The target is an Hpt domain-containing protein from Desulfovibrionaceae.

Target sequence: MKMDKIIEIIDGDLAPIIPRFMDNSKRELEAMLQALEAGEYETLSRLGHNTKGAGFGYGFMGMGEIGRTIEQSAKENDEQACRTAADELRHYLECVEVQYQK

Starting minibinder sequence: SAVVELDPEDVNLSDELIEFLRELGEEHDEDEGFSGEEVTIEINGKEYKLEPMIFAVPYDPEEDEDIYNFAFIFVDENGEKRLLDVQIEAN

This is the structural model for those sequences.
Amino acid sequence: MKMDKIIEIIDGDLAPIIPRFMDNSKRELEAMLQALEAGEYETLSRLGHNTKGAGFGYGFMGMGEIGRTIEQSAKENDEQACRTAADELRHYLECVEVQYQK
Amino acid sequence: SAVVELDPEDVNLSDELIEFLRELGEEHDEDEGFSGEEVTIEINGKEYKLEPMIFAVPYDPEEDEDIYNFAFIFVDENGEKRLLDVQIEAN
Repeated sequence: MKMDKIIEIIDGDLAPIIPRFMDNSKRELEAMLQALEAGEYETLSRLGHNTKGAGFGYGFMGMGEIGRTIEQSAKENDEQACRTAADELRHYLECVEVQYQK
Repeated sequence: SAVVELDPEDVNLSDELIEFLRELGEEHDEDEGFSGEEVTIEINGKEYKLEPMIFAVPYDPEEDEDIYNFAFIFVDENGEKRLLDVQIEAN
């Protein structure tokens, strides 16, 4: 039984800044978790929006979709949906493998 | 084929350029896709007209504010492909 891999195909010209992008994304997740624990849903929605845009902008399509879910769930003040989506983002960031397109 | 990131010392980030990029960031909606506007940037004393390859709005939790992030790819005077990564505070 194999775990499915999360693979993102990224423009190879971006390679020099991808490690920094990934580190920033992990810090944004920590900010999301803090906002969620504090019940700060406006902040969480803004963070979700930022993750959505950054994910799609860099070509991390899975990240963009999770960010969209966080943004929308936070606008609804839906704590459980927000927590589920934040856990999905954590899993994504732990498991994603980048393949560079030439 | 490896792209080398540009040394920040080589870029003239004038107040005018910074404000232009901030305005571009304010006008752009990432849900609509990037429209591809050329930006004139002076690098090592030469002007380049570049379209941003990346536009993103990450959050800086230490400053509690959004950042406009632009990335540019260009070929320098030696024929080497370079990456310029610019981050501008939204306010």

All structures and effects described here are computational predictions, and none has been confirmed by experiment.

## Design 1

N69F/A71Y/K81H is predicted to weaken binding greatly. In the starting binder, Asn69 hydrogen-bonds to target Tyr58, Ala71 grazes target Ile17, and Lys81 forms a salt bridge with target Asp13. The variant cannot be placed reliably on the target, so lost polar bonds and crowding by the new rings are only possible causes. The starting design remains the current lead.

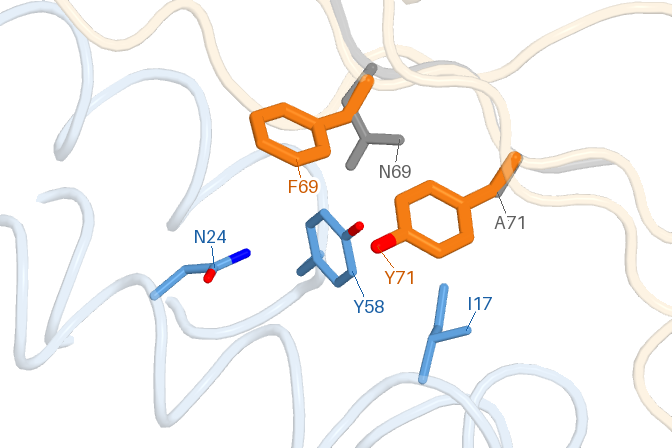
A71Y and N69F laid onto the starting pose, with old side chains gray, new ones orange, and target Ile17, Asn24 and Tyr58 blue. Dashes in these pictures mark polar contacts in a single prediction; only those that persist from model to model count as bonds in the text.

## Design 2

A71G is predicted to be strongly deleterious. It removes a methyl group that only brushes target Ile17, yet no dependable binding mode remains. So small a contact hardly explains this; flexible glycine may instead destabilize the binder's fourth strand.

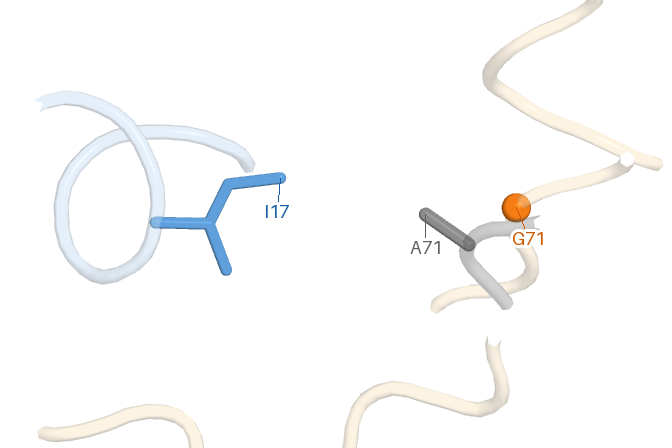
A71G beside target Ile17.

## Design 3

E5K/Y59R is predicted to impair binding severely. Binder Glu5 pairs with target Arg20, whereas lysine sets a like charge beside it. Binder Arg59 keeps the backbone hydrogen bond to target Glu28 and the contact with Leu47, but loses target Ala31 and lies close to Arg46. Repulsion from both target arginines is a plausible cause.

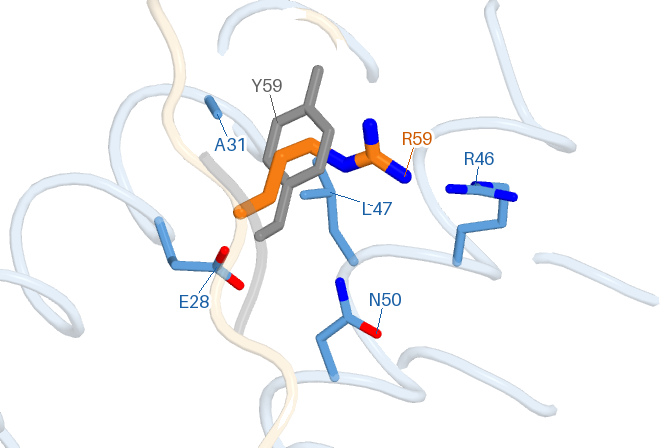
Y59R among target Glu28, Ala31, Arg46 and Leu47.

## Design 4

With F55K/A56P, binding is predicted to weaken sharply. Binder Phe55 has no consistent partner, while Ala56 rests against target Ala54 and Tyr58. The variant's placement is too uncertain to assign contacts. Proline lacks a backbone amide hydrogen and may distort the third strand, though the lysine could also contribute.

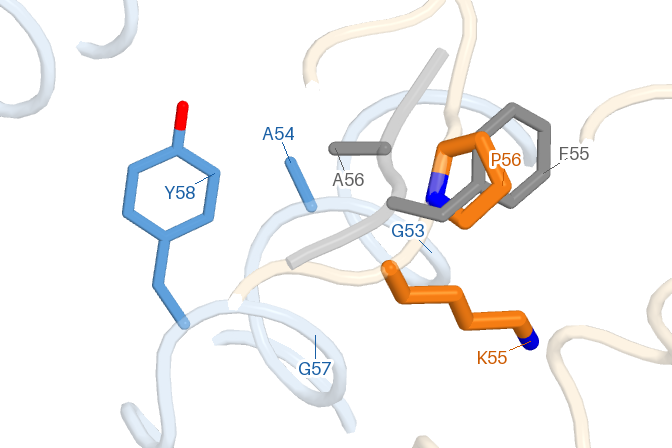
F55K and A56P near target Gly53, Ala54, Gly57 and Tyr58.

## Design 5

E32L/P58F/A71P is predicted to strengthen binding. Binder Pro58 only skims target Glu28 and Asn50, whereas phenylalanine settles against target Phe21, Asn24 and Ala54. In a binder loop, Leu32 meets target Lys52 and Gly53 where glutamate had no lasting contact, and binder Pro71 engages target Ile17 more fully than alanine.

Added nonpolar burial probably outweighs the loss of hydrogen bonds to target His49 and Asn50, although no single replacement can be credited. All three are carried forward in the current lead.

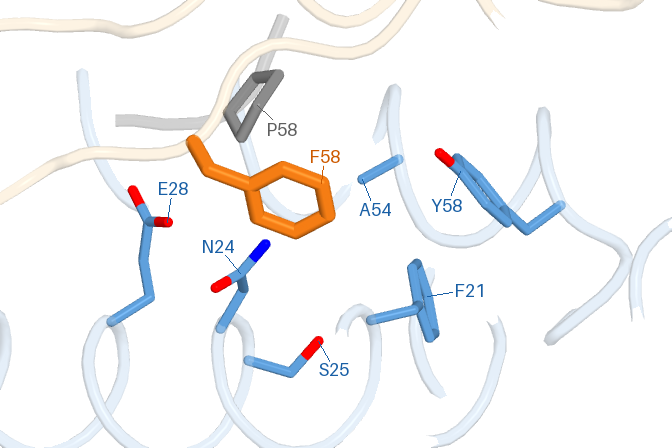
P58F among target Phe21, Asn24, Glu28 and Ala54.

## Design 6

F58Y/L83M/D85L is predicted to be highly deleterious. The new tyrosine keeps the phenylalanine's partners and adds target Glu28, and binder Met83 still touches target Leu14 and Ile17. The clearest chemical loss is the salt bridge from binder Asp85 to target Arg20, which leucine cannot make, but its share is not isolated here.

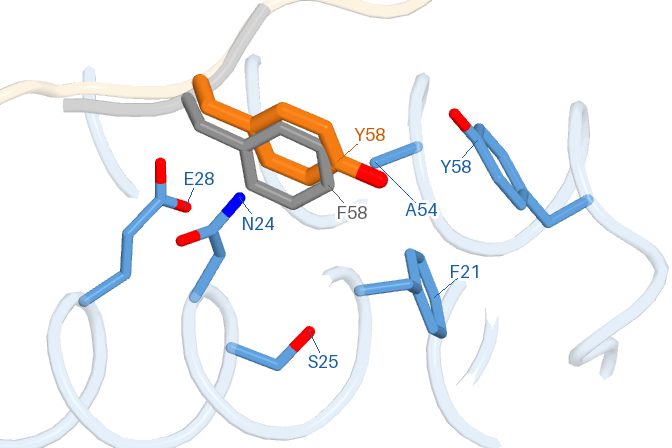
F58Y near target Phe21, Asn24, Glu28 and Ala54.

## Design 7

D85M alone is predicted to weaken binding greatly. Methionine preserves the fifth strand's contact with target Ile17 but gives up the salt bridge to target Arg20. Nonpolar contact here seems a poor substitute for a complementary charge.

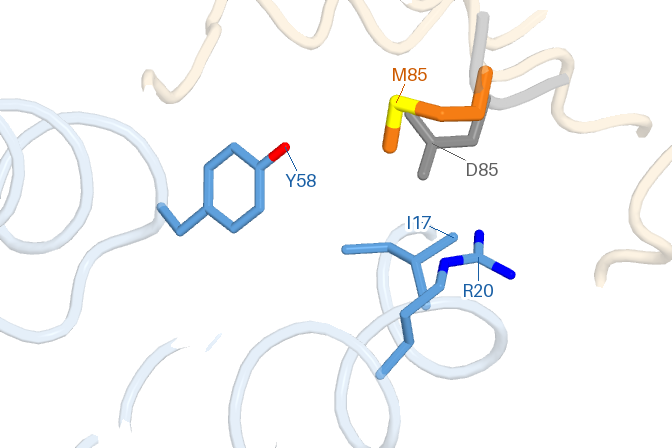
D85M beside target Ile17, Arg20 and Tyr58.

## Design 8

L32E/P71V/D85Q is predicted to impair binding. Restoring binder Glu32 releases target Lys52 and Gly53 from the leucine's contact, and neutral Gln85 only grazes target Arg20. Binder Val71 still meets target Ile17, so the other two replacements are the likelier causes, even though polar bonds to target His49 and Lys52 appear elsewhere.

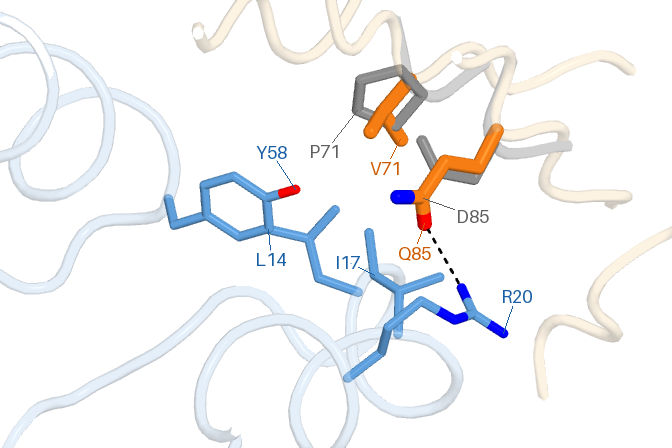
P71V and D85Q near target Leu14, Ile17, Arg20 and Tyr58.

## Design 9

For D85F, the predicted effect is strongly deleterious. Like methionine, the ring lies against target Ile17 and cannot pair with Arg20. Two different hydrophobic side chains now give the same result on their own, which supports a role for the charge of binder Asp85.

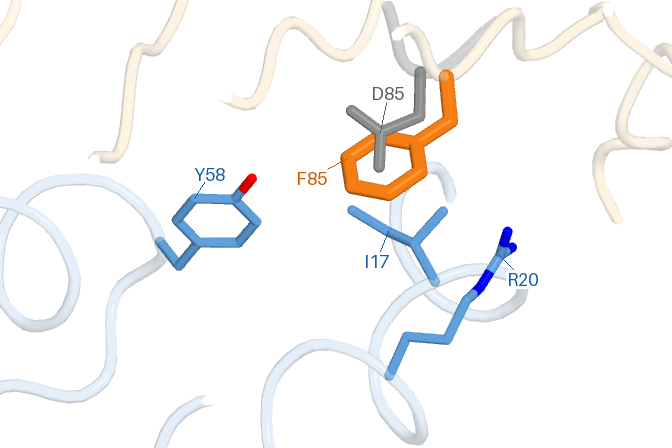
D85F beside target Ile17, Arg20 and Tyr58.

## Design 10

E5S/I54Q/F58H is predicted to impair binding severely. Binder Ser5 touches target Pro16 instead of pairing with Arg20, and binder Gln54 keeps target Gly57 but loses Tyr58. Binder His58 gains a hydrogen bond to target Ser25 while leaving Ala54. The new polar bonding apparently cannot repay the lost salt bridge and nonpolar contacts.

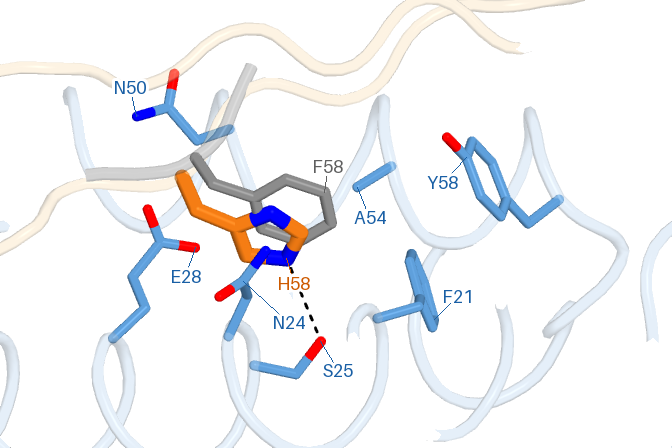
F58H among target Phe21, Asn24, Ser25 and Glu28.

## Design 11

E5K/V57M is predicted to weaken binding. Binder Lys5 lies along target Pro16 and Ile17 without the glutamate's salt bridge to Arg20, while binder Met57 touches target Asn50 as valine does. The charge reversal is the more evident explanation, although the two effects are not separated.

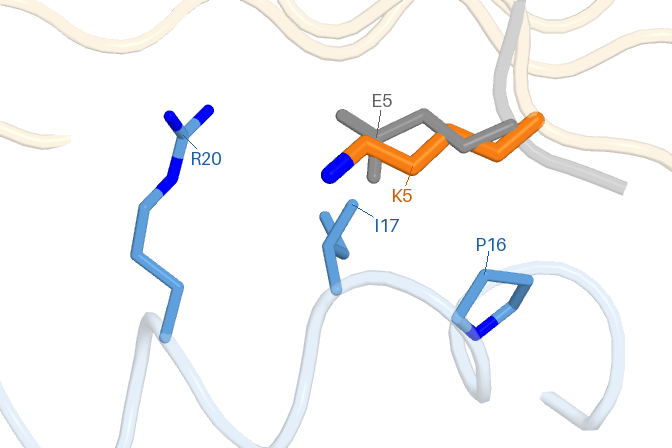
E5K near target Pro16, Ile17 and Arg20.

## Design 12

The reversion F58P is predicted to be highly deleterious. Proline loses target Phe21 and Ala54 and only brushes Asn24 and Glu28. Its neighbors suffer too: binder Ala56 leaves target Ala54 and Tyr58, and binder Tyr59 loses its backbone hydrogen bond to target Glu28. This isolates one replacement from design 5 and suggests that the phenyl ring anchors the third strand.

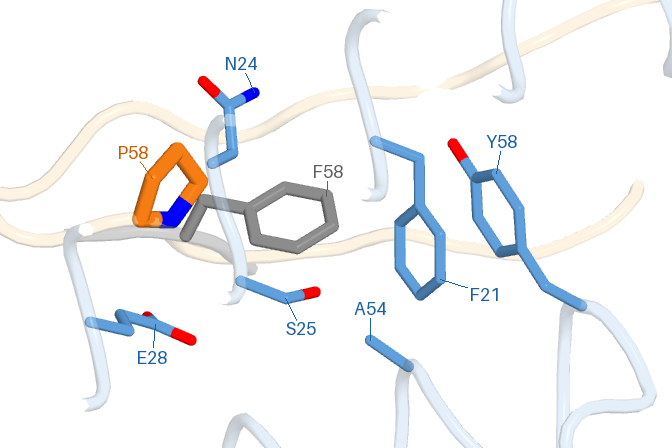
F58P among target Phe21, Asn24, Glu28 and Ala54.

## Design 13

With V3I/I73A/D85E, binding is predicted to weaken sharply. Binder Ile3 retains target Asp13 and Pro16, and Glu85 keeps the salt bridge to target Arg20, but binder Ala73 no longer reaches target Asp13. That lost contact, or a poorer fit of the longer acid, may be responsible; preserving the charge does not protect this combination.

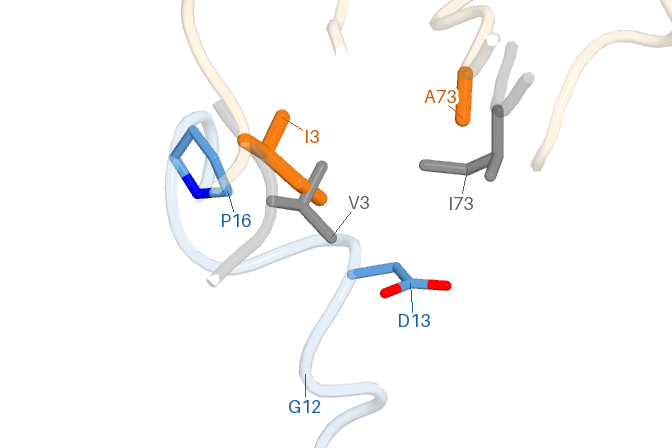
V3I and I73A near target Gly12, Asp13 and Pro16.

## Design 14

V57Q/L83M is predicted to be deleterious. Binder Gln57 still meets target Asn50, and Met83 still covers target Leu14 and Ile17. Binder Lys81 loses its packing against target Asp13, but other contacts appear, so the contacts offer no clear explanation.

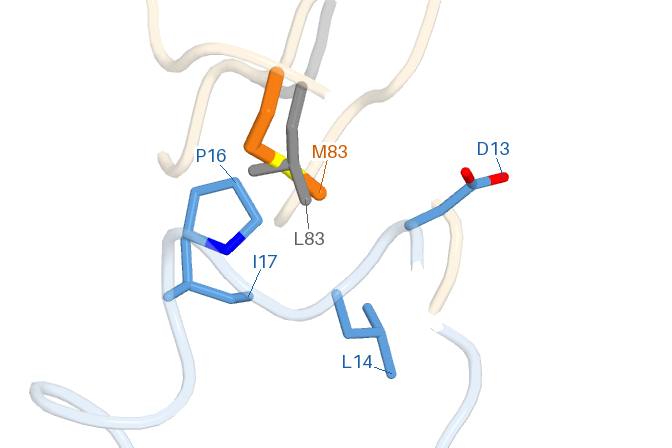
L83M beside target Leu14, Pro16 and Ile17.

## Design 15

V57I is predicted to improve binding. Isoleucine keeps the contact with target Asn50, adding one carbon while retaining the β-branching that suits a strand. Nearby, binder Asp66 hydrogen-bonds to target Asn50, and binder Phe58 and Asn69 both engage target Tyr58. The sheet may therefore sit more snugly against the target's helices. This design becomes the current lead.

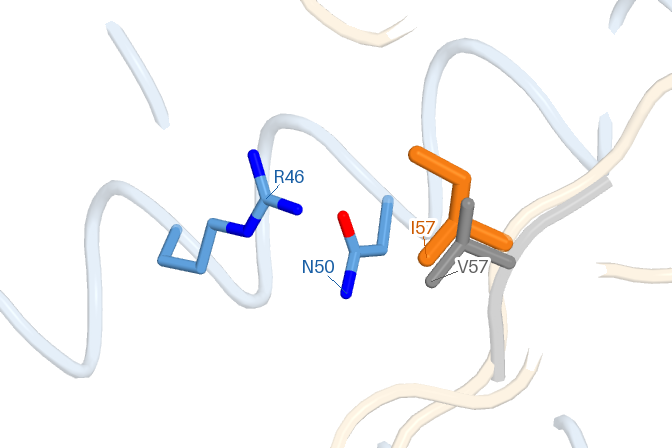
V57I beside target Arg46 and Asn50.

## Design 16

F58L/L83S is predicted to impair binding greatly. Binder Leu58 makes only glancing contacts where phenylalanine engages target Phe21, Asn24, Ala54 and Tyr58. Small, polar Ser83 lets go of target Leu14 and Ile17. Both replacements remove nonpolar contact, and either could account for much of the loss.

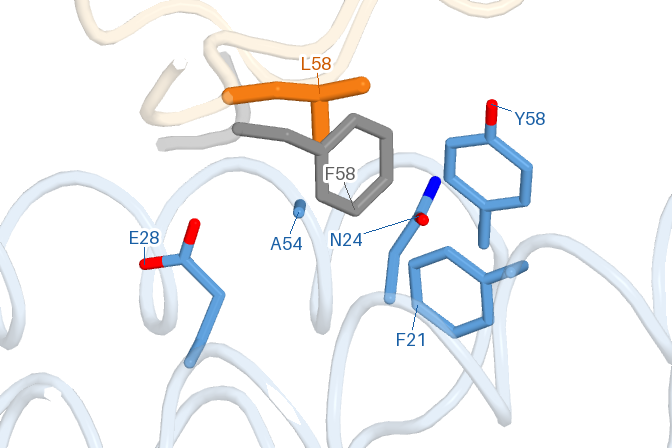
F58L among target Phe21, Asn24, Ala54 and Tyr58.

## Design 17

D66Y/P71I is predicted to be beneficial. Binder Tyr66 lies against target Arg46, giving up the aspartate's salt bridge to it and hydrogen bond to Asn50. Binder Ile71 keeps target Ile17 and also reaches Tyr58, from which binder Ala56 and Phe58 withdraw.

Aromatic rings can associate favorably with arginine, and isoleucine generally suits a strand better than proline, so either replacement may supply the gain. Both pass into the current lead.

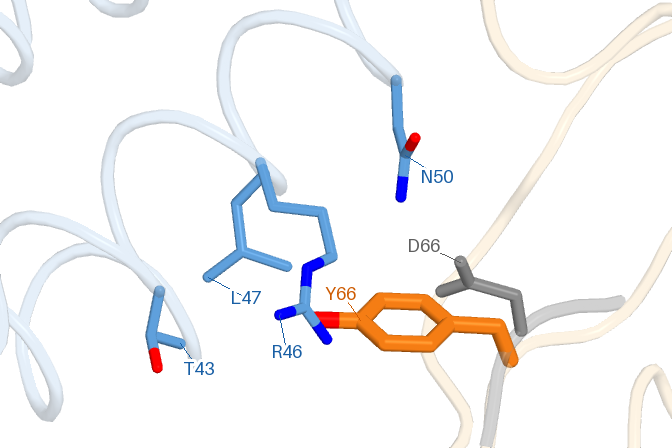
D66Y near target Thr43, Arg46, Leu47 and Asn50.

## Design 18

L83W is predicted to weaken binding. Binder Leu83 covers target Leu14 and Ile17, whereas tryptophan leaves Leu14 and spreads over Pro16, Ile17 and Arg20. Binder Met53 also loses target Asp11. The indole is probably too bulky to sit where leucine does.

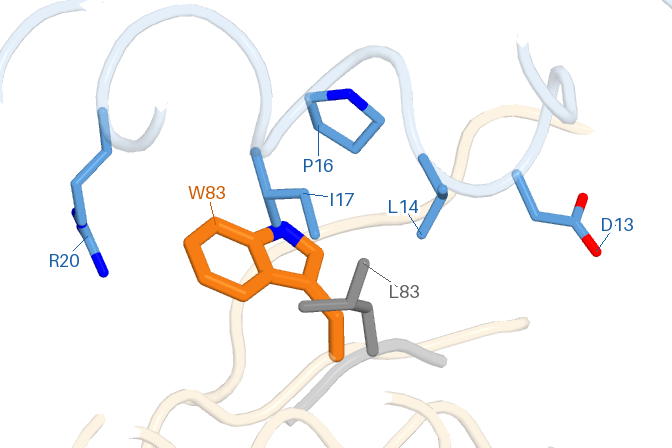
L83W near target Leu14, Pro16, Ile17 and Arg20.

## The final design

Design 17 is the best overall. It carries E32L/V57I/P58F/D66Y/A71I relative to the start and is predicted to bind far more strongly, with a confidently modelled interface.

Final sequence: SAVVELDPEDVNLSDELIEFLRELGEEHDEDLGFSGEEVTIEINGKEYKLEPMIFAIFYDPEEDEYIYNFIFIFVDENGEKRLLDVQIEAN

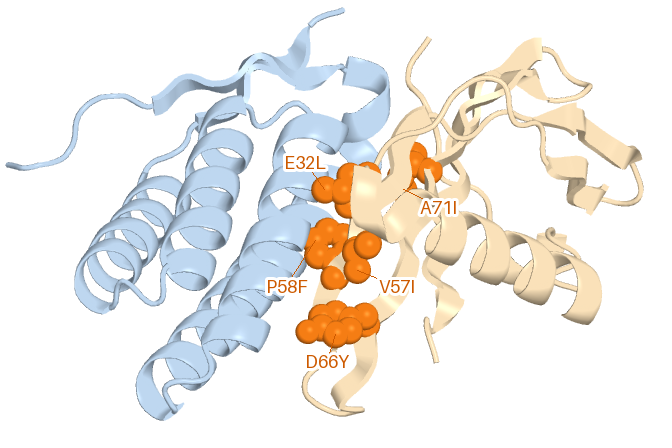
The final complex, with the target pale blue, the binder pale orange and side chains that differ from the start as orange spheres.

## What the target wants

The predictions favor a binder sheet that presents nonpolar side chains to the target's helices. The best-supported anchor is binder Phe58, against target Phe21, Asn24 and Ala54, with binder Ile57 preferred to valine beside target Asn50. Target Leu14, Ile17 and Tyr58 are covered by binder Ile54, Ile71 and Leu83. Binder Leu32, Tyr66 and Ile71 are favored too, though only as parts of combined replacements.

Around this core, the predictions favor complementary charge: binder Asp85, and probably Glu5, facing target Arg20. The final design also keeps binder Lys81 and Ile73 at target Asp13, and binder Tyr59 at target Glu28, Ala31 and Leu47.

Single replacements argue against hydrophobic residues at binder position 85, proline at 58, glycine at 71 and tryptophan at 83. Combined replacements suggest, less firmly, avoiding positive charge near target Arg20 and Arg46, proline at binder position 56, and smaller or more polar side chains at the nonpolar contacts.